The starting design is a nanobody that sits against the helices and an adjoining loop of a Myb/SANT-like domain-containing protein from the grasses (Poaceae).

Target: MADKADWCDANVRHFIDICKGEIEAGNRPLGFFNRTGWKNVISKHEEKTGQKLTKKQLKNKWDNMKKEYT

Starting nanobody: QVQLVESGGGLVQPGRSLRLSCAASGYTLPIIYAAWYRQAPGKQRELVASIFLPNYITYADSVKGRFTISRDNGKNTVYLQMNSLKPEDTAVYYCNVEGPHYWGQGTQVTVSS

The two are predicted to dock like this:
């Protein structure tokens, strides 16, 4: 379970809210999350969802969301 | 180097409308996050509206139903349509793109009889 991401609607909404918060905090300068941004996304997503995902898993989800929009 | 230029402010009577624009130059990526803030004299800067991804929009309670945020990524421009303006909306309005690193210089909105 912890090795595979669960992207149900609720967990996606949590991820979106967390990413937005990191952007508002200045942790995505010039269009890319910095080291602090990814650290916070990882920890805050785990806090909200109970899943400990890797940076790679979270970055993949983020990149796919951007790709569908952009 | 990214520069943001706000425009569209002015002096208007209560009940009228204004449309603010924020043009981003030197920024070649699509705008994923944008926000409008305002600051009245003697007050802290407050969030008015934000838009994130295609449809995650937030408004301050004081402007819900009257203001609409939008963007046009073909023009790298963010808008704030302000309807039913009230004297309490008087402030300098600032746009923000992609978090606190990119801010405009502000545009004055004054609503007065």
């Amino acid at each position: 379970m912890a090795d595979k991401a669960d992207w149900c609607d609720a967990n996606v909404r949590h991820f979106i809210d967390i990413c937005k918060g990191e952007i508002e905090a200045g942790n995505r300068p010039l269009g890319f999350f910095n080291r602090t941004g990814w650290k916070n996304v990882i920890s805050k997503h785990e806090e909200k969802t109970g899943q400990k995902l890797t940076k790679k898993q979270l970055k993949n989800k983020w990149d796919n969301m951007k790709k569908e929009y952009t | 180097q990214v520069q943001l230029v706000e425009s569209g402010g002015g002096l208007v009577q209560p009940g009228r409308s204004l449309r603010l624009s924020c043009a981003a130059s030197g920024y070649t990526l699509p705008i994923i996050y944008a926000a409008w803030y305002r600051q009245a004299p003697g007050k802290q800067r407050e969030l008015v509206a934000s838009i994130f991804l295609p449809n995650y929009i937030t408004y301050a309670d004081s402007v819900k139903g009257r203001f609409t945020i939008s963007r046009d990524n073909g023009k790298n421009t963010v808008y704030l349509q302000m309807n039913s303006l009230k004297p309490e909306d008087t402030a300098v309005y600032y746009c923000n793109v992609e978090g606190p690193h990119y801010w405009g210089q502000g545009t004055q909105v004054t609503v007065s009889s």

Every structure here is modelled, and every outcome is a prediction drawn from that modelled interface, not a measurement. Numbering is sequential along each chain, without an antibody scheme, and residues are the binder's unless marked as the target's.

F52 in CDR2 lies among target I16, C19, K20, I23 and W62, while Y33 in CDR1 hydrogen-bonds to target E24. On one flank, framework R71 meets target Y69. On the other, CDR3 follows the target's loop, where E98 forms a salt bridge with target R28. Each design is made from the parent sequence, the best one so far.

## Design 1

The substitutions are I to L at position 31, F to Y at 52 and G to F at 99. F52 fills the patch around target I16 and W62, while I31 grazes target Y69 and G99 grazes target I23. Once these are introduced, the predicted interaction weakens sharply. No reliable pose emerges, so contacts cannot explain the loss, and the parent stays.

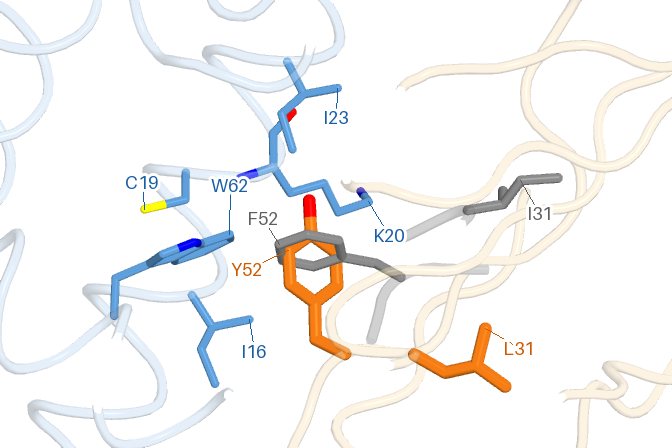
F to Y at 52 and I to L at 31 near target I16, K20 and W62, with old side chains gray, new ones orange and target residues blue. In every panel, a dashed line is a polar contact in that particular model; the description keeps to bonds found in a majority of the models.

## Design 2

F to Y at position 52 returns, now with P to R at 54, where the proline rests on target Y69. Introducing the pair raises predicted affinity, and this becomes the parent sequence. Y52 keeps most of the ring's packing and hydrogen-bonds to the backbone of target I16 and K20, while R54 bonds to the backbone of target E68. These gains may outweigh the hydrogen bonds lost by S50 and R71.

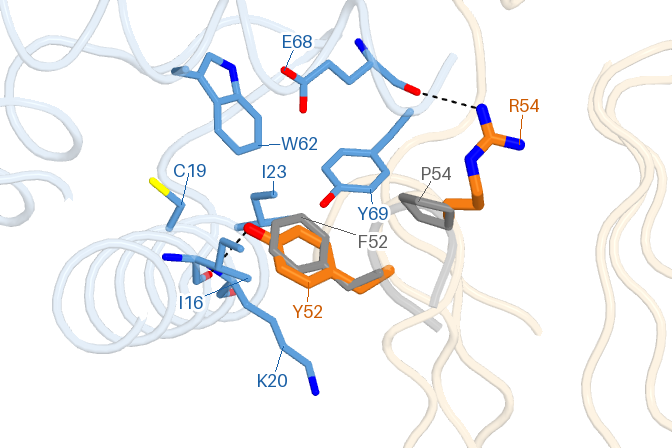
F to Y at 52 and P to R at 54, with target I16, K20, E68 and Y69.

## Design 3

Next come L to S at position 29, which lies on target G31 and F32, and E to D at 98, the partner of target R28. For this pair, predicted binding stays about level, and the parent is kept. D98 preserves the salt bridge, while S29 only brushes the loop, suggesting that the leucine's packing is dispensable.

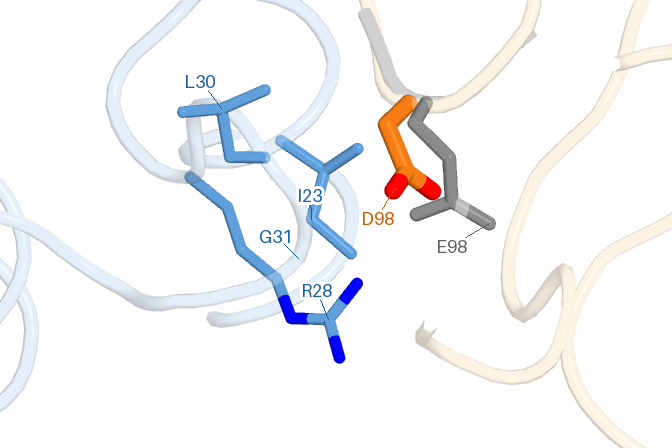
E to D at 98, with target I23, R28 and L30.

## Design 4

This design combines Y to R at position 33, Y to S at 56 and G to D at 99. Y33 covers target K20, I23 and E24, Y56 leans on target I16, and G99 skims target I23. Once all three are in, the modelled interaction weakens greatly, with no dependable pose. Exchanging two packed rings for polar side chains is one plausible cause.

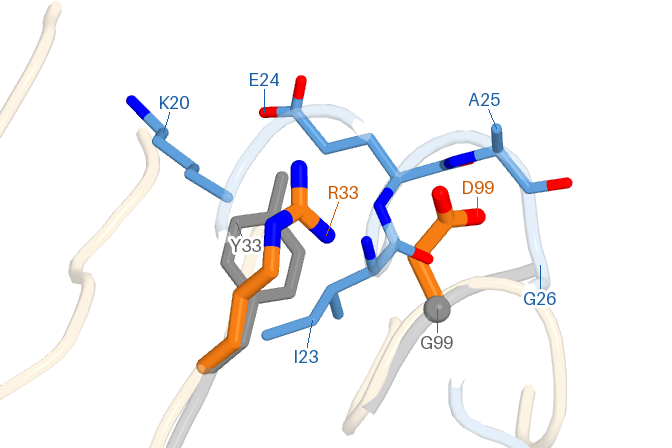
Y to R at 33 and G to D at 99, overlaid on the parent's pose, with target K20, I23 and E24.

## Design 5

Here we have Y to F at position 52 and R to G at 54, both bonded to target backbone, plus P to K at 100, which contacts target A25 and G26. Introducing them leaves expected affinity about the same, so the parent stands. F52 fills the same patch, G54 hardly reaches target Y69, and K100 retains target A25. The backbone bonds appear not to be essential.

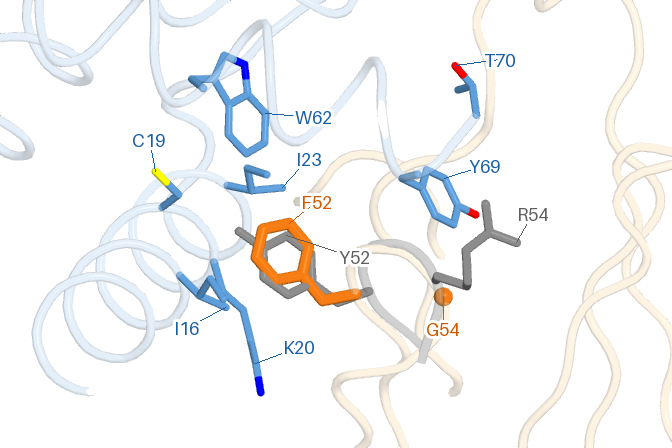
Y to F at 52 and R to G at 54, with target I16, W62 and Y69.

## Design 6

The substitutions are Y to I at position 52, in the central patch, G to R at 99, beside target I23, and Y to F at 102, on target L30. With these, computed binding roughly stays put, as does the parent. I52 touches only target K20 and W62, R99 skims the loop, and F102 has no lasting contact. New contacts from L53 and R71 may compensate.

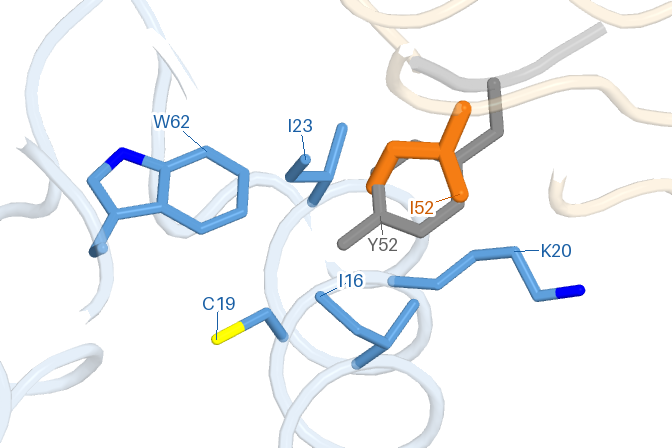
Y to I at 52, with target I16, K20, I23 and W62.

## Design 7

Y to R at position 33 and Y to K at 52 replace both rings on target K20 and I23, while Y to F at 102 alters a contact with target L30. Once they are introduced, the predicted interaction weakens severely, and the binder cannot be placed with confidence. Lost packing and two positive charges near target K20 could both contribute.

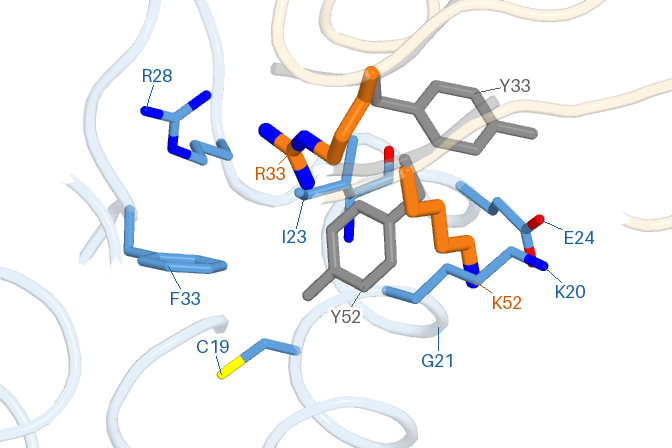
Y to R at 33 and Y to K at 52, overlaid on the parent's pose, with target K20, I23 and E24.

## Design 8

CDR1 takes L to W at position 29, on target G31 and F32, and P to Y at 30, which has no steady partner in this parent. Introducing both keeps predicted affinity about where it was, and neither is retained. W29 meets target L30 and G31, and Y30 reaches target T70, while Y102 leaves target L30. Extra bulk at the rim seems to buy little.

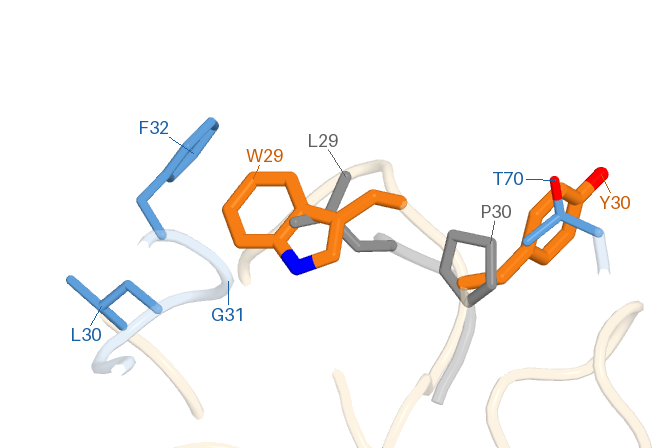
L to W at 29 and P to Y at 30, with target L30, G31 and T70.

## Design 9

Y to L at position 33 replaces the ring bonded to target E24, and G to I at 99 adds a side chain near target I23. For this combination, predicted binding goes down and the pose is uncertain. Leucine cannot make the tyrosine's hydrogen bond, which may matter, though I99 could also be responsible.

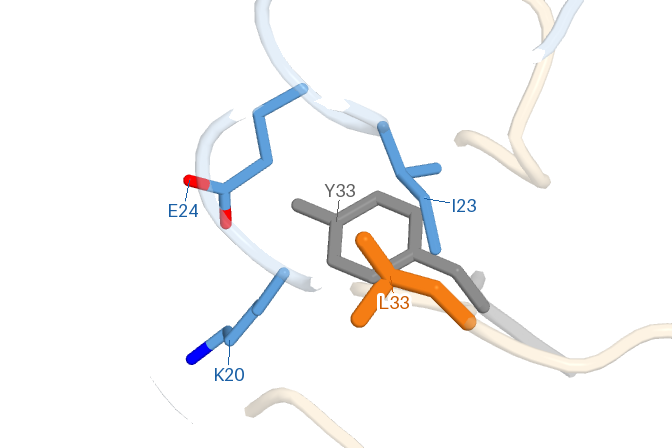
Y to L at 33, with target K20, I23 and E24.

## Design 10

This design makes Y to H at position 27, on target L30, I to L at 32, on target R28 and W62, and Y to K at 52, in the central patch. Once these are in, the computed interaction weakens greatly, leaving no trustworthy pose. K52 is again a suspect, since a charge should sit poorly among largely nonpolar neighbours.

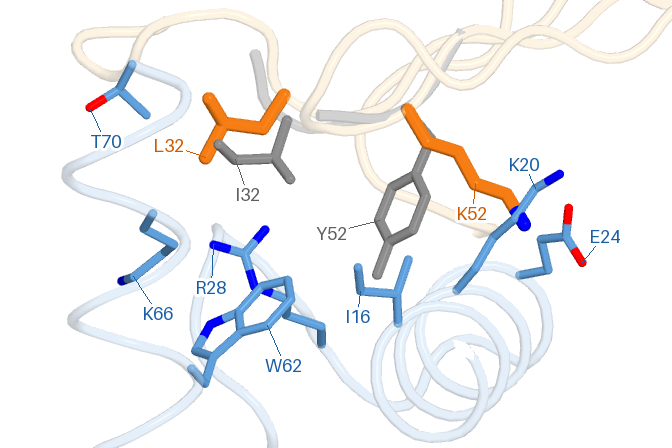
Y to K at 52 and I to L at 32, overlaid on the parent's pose, with target K20, R28 and W62.

## Design 11

Y to W at position 52 enlarges the ring against target I16 and W62, and P to Y at 100 replaces the contact with target A25 and G26. Introducing the two lowers predicted affinity. The pose is unresolved, so it is only a guess that tryptophan is too large for the patch.

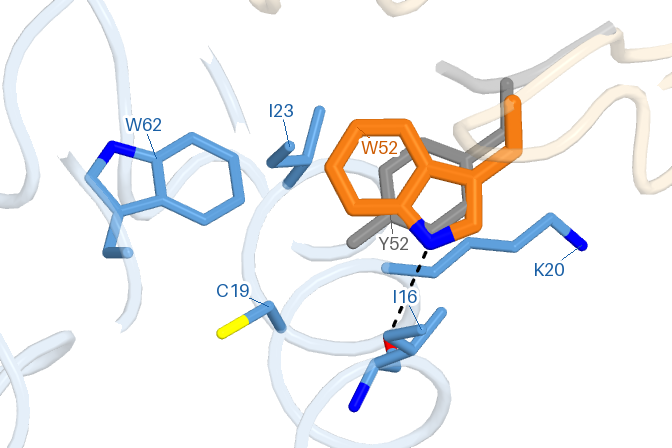
Y to W at 52, with target I16, C19, I23 and W62.

## Design 12

CDR2 takes S to N at position 50, which scarcely reaches target K20, and L to I at 53, which rests on target Y69. Here predicted binding goes up, giving a new parent sequence. N50 hydrogen-bonds to target K20, and I53 nestles among target I16, W62, M65 and Y69, although R54 loses its hold on target E68 and Y69. Asparagine's longer reach and isoleucine's different branching may both help.

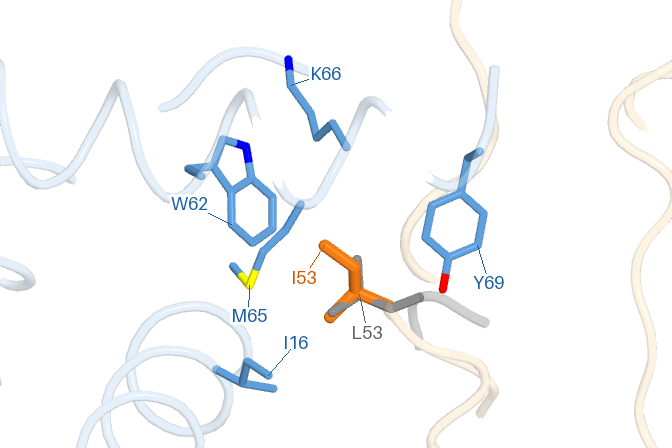
L to I at 53, with target I16, W62, M65 and Y69.

## Design 13

The substitutions are Y to N at position 33, E to W at 98 and P to E at 100. Y33 bonds to target E24, E98 pairs with target R28, and P100 lies along target E24 to G26. Once they are introduced, the predicted interaction weakens sharply, with no settled pose. Losing the ring and placing an acid near target E24 are both possible causes.

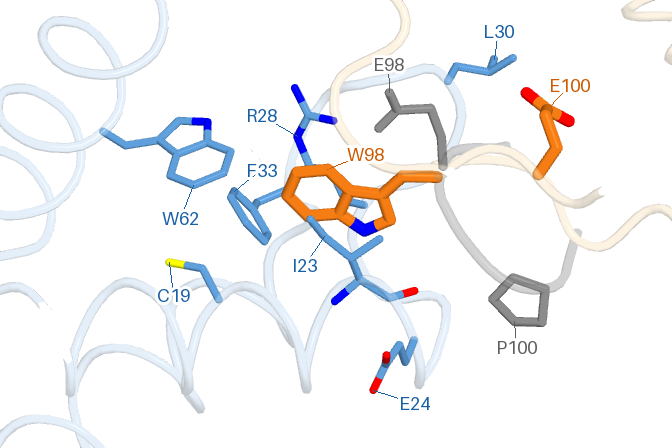
P to E at 100 and E to W at 98, overlaid on the parent's pose, with target I23, E24 and R28.

## Design 14

Next are Y to V at position 27, which brushes the target's loop, N to W at 55, whose backbone bonds to target Y69, and E to Q at 98, opposite target R28. Introducing them lowers expected affinity greatly. V27 and W55 find no stable partner, Q98 loses the salt bridge, and neighbouring CDR1 contacts rearrange. No single loss can be assigned the blame.

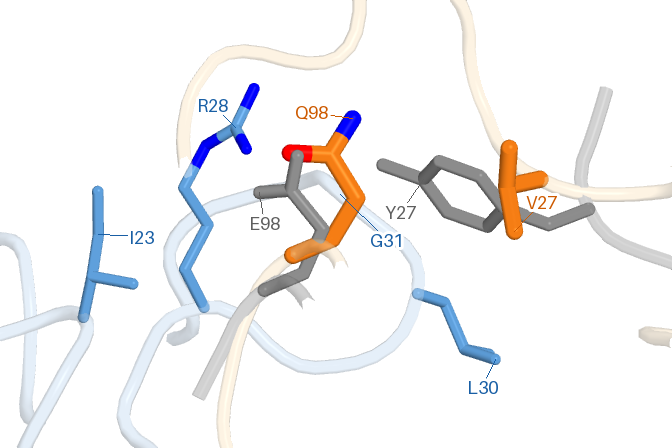
E to Q at 98 and Y to V at 27, with target I23, R28 and L30.

## Design 15

This design joins I to L at position 32, Y to F at 52 and P to Y at 100. I32 touches target R28, W62 and Y69, Y52 bonds to target backbone, and P100 lies along target E24 to G26. With these three, modelled binding goes up, and all enter the parent sequence. L32 sits against target W62, K66 and Y69, F52 regains target C19, and Y100 only grazes target L30. A better nonpolar fit against the helices may be the reason. Each substitution has also appeared in a poorer design, so its company evidently matters.

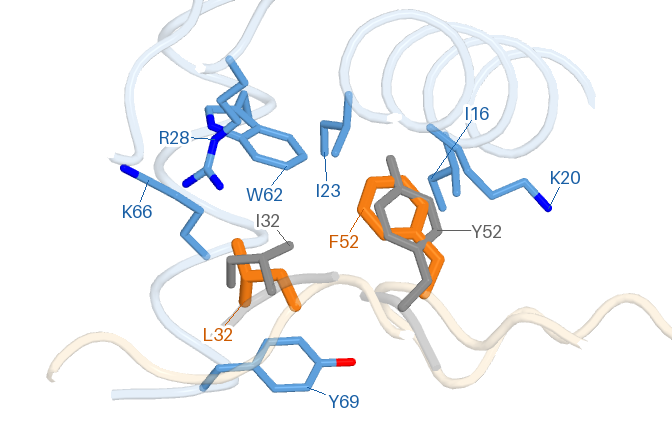
Y to F at 52 and I to L at 32, with target I16, W62, K66 and Y69.

## Design 16

L to S at position 29, now barely in reach of target G31, comes with E to N at 98, still paired with target R28. Once both are introduced, the predicted interaction strengthens, and this becomes the parent sequence. S29 has no steady contact, and N98 merely skims target I23 and R28. The contacts do not explain the gain, but the salt bridge appears unnecessary here.

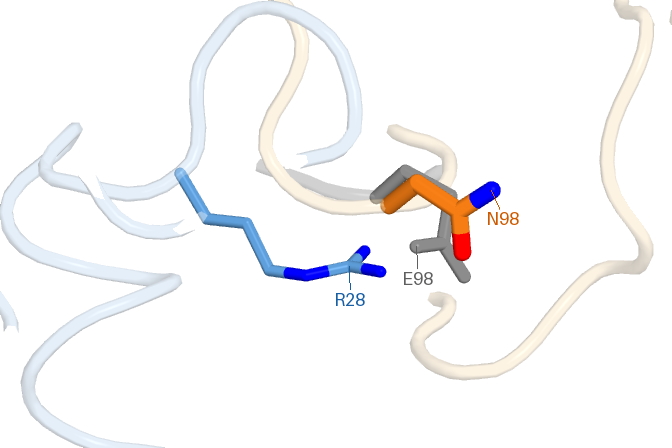
E to N at 98, with target R28.

## Design 17

P to Y at position 30, now on target Y69, accompanies I to K at 53, among target I16, W62, M65 and Y69. Introducing them lowers predicted affinity steeply, and no convincing pose remains. Y30 is tolerated in design 8, so the likelier cause is a lysine charge in that hydrophobic cluster.

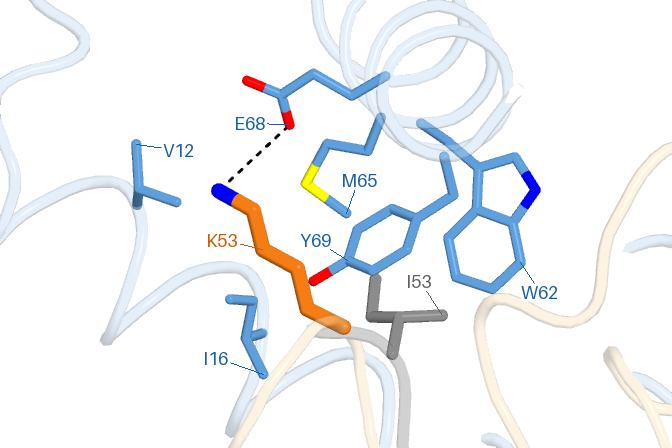
I to K at 53, with target I16, W62, M65 and Y69.

## Design 18

The substitutions are L to I at position 32, on target W62, K66 and Y69, and Y to R at 100, whose ring now lies over target P29, L30 and G31. For this pair, computed binding falls a long way. I32 misses target K66, R100 only grazes target P29, and I53 loses target W62. Packing seems to loosen on both helix and loop, though the two effects cannot be separated.

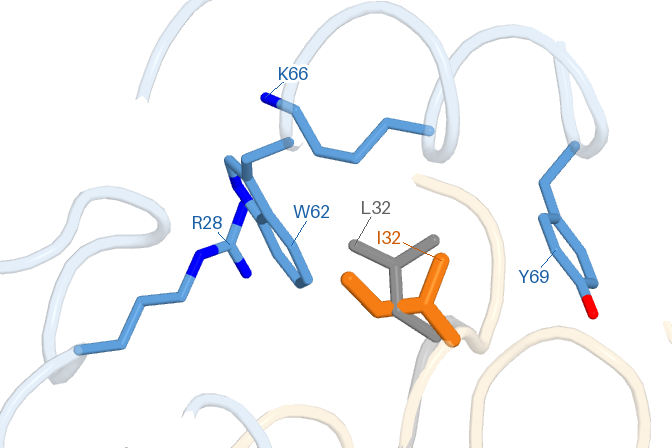
L to I at 32, with target R28, W62, K66 and Y69.

## What the target favors

The best is design 16, predicted to bind far better than the start, with moderate confidence in its interface. It carries S29, L32, N50, I53, R54, N98 and Y100, with position 52 back at phenylalanine.

Final nanobody: QVQLVESGGGLVQPGRSLRLSCAASGYTSPILYAAWYRQAPGKQRELVANIFIRNYITYADSVKGRFTISRDNGKNTVYLQMNSLKPEDTAVYYCNVNGYHYWGQGTQVTVSS

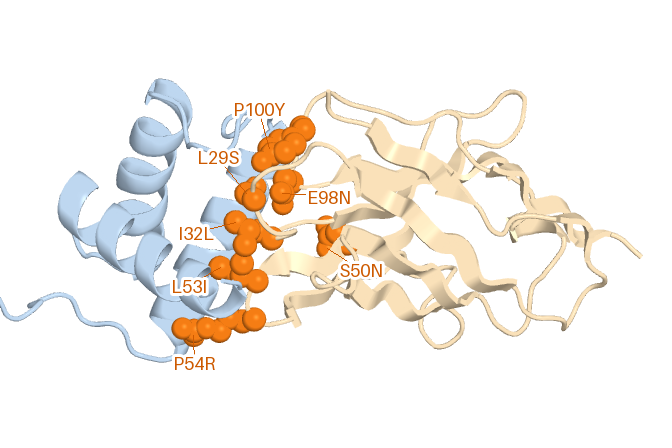
The whole final complex, with the target pale blue, the binder pale orange and side chains that differ from the start as orange spheres.

The predictions favor a hydrophobic core against the target's helices: phenylalanine or tyrosine at 52 over target I16, I23 and W62, isoleucine at 53 beside target M65, and leucine at 32 against target W62, K66 and Y69. They also favor keeping Y33, which combines packing with a hydrogen bond to target E24. Every design replacing it fares worse, though none changes it alone.

Around that core, the preferred model uses polar partners: N50 and T58 for target K20, R71 for target Y69, and R54 in a salt bridge with target E68, despite the like charge of nearby target K61. Y100 covers the target's loop, while position 29 needs no bulk and 98 needs no charge.

Because the substitutions come in groups, the cautions are inferences. The predictions argue against lysine at 52 or 53, tryptophan at 52, and giving up the ring at 33.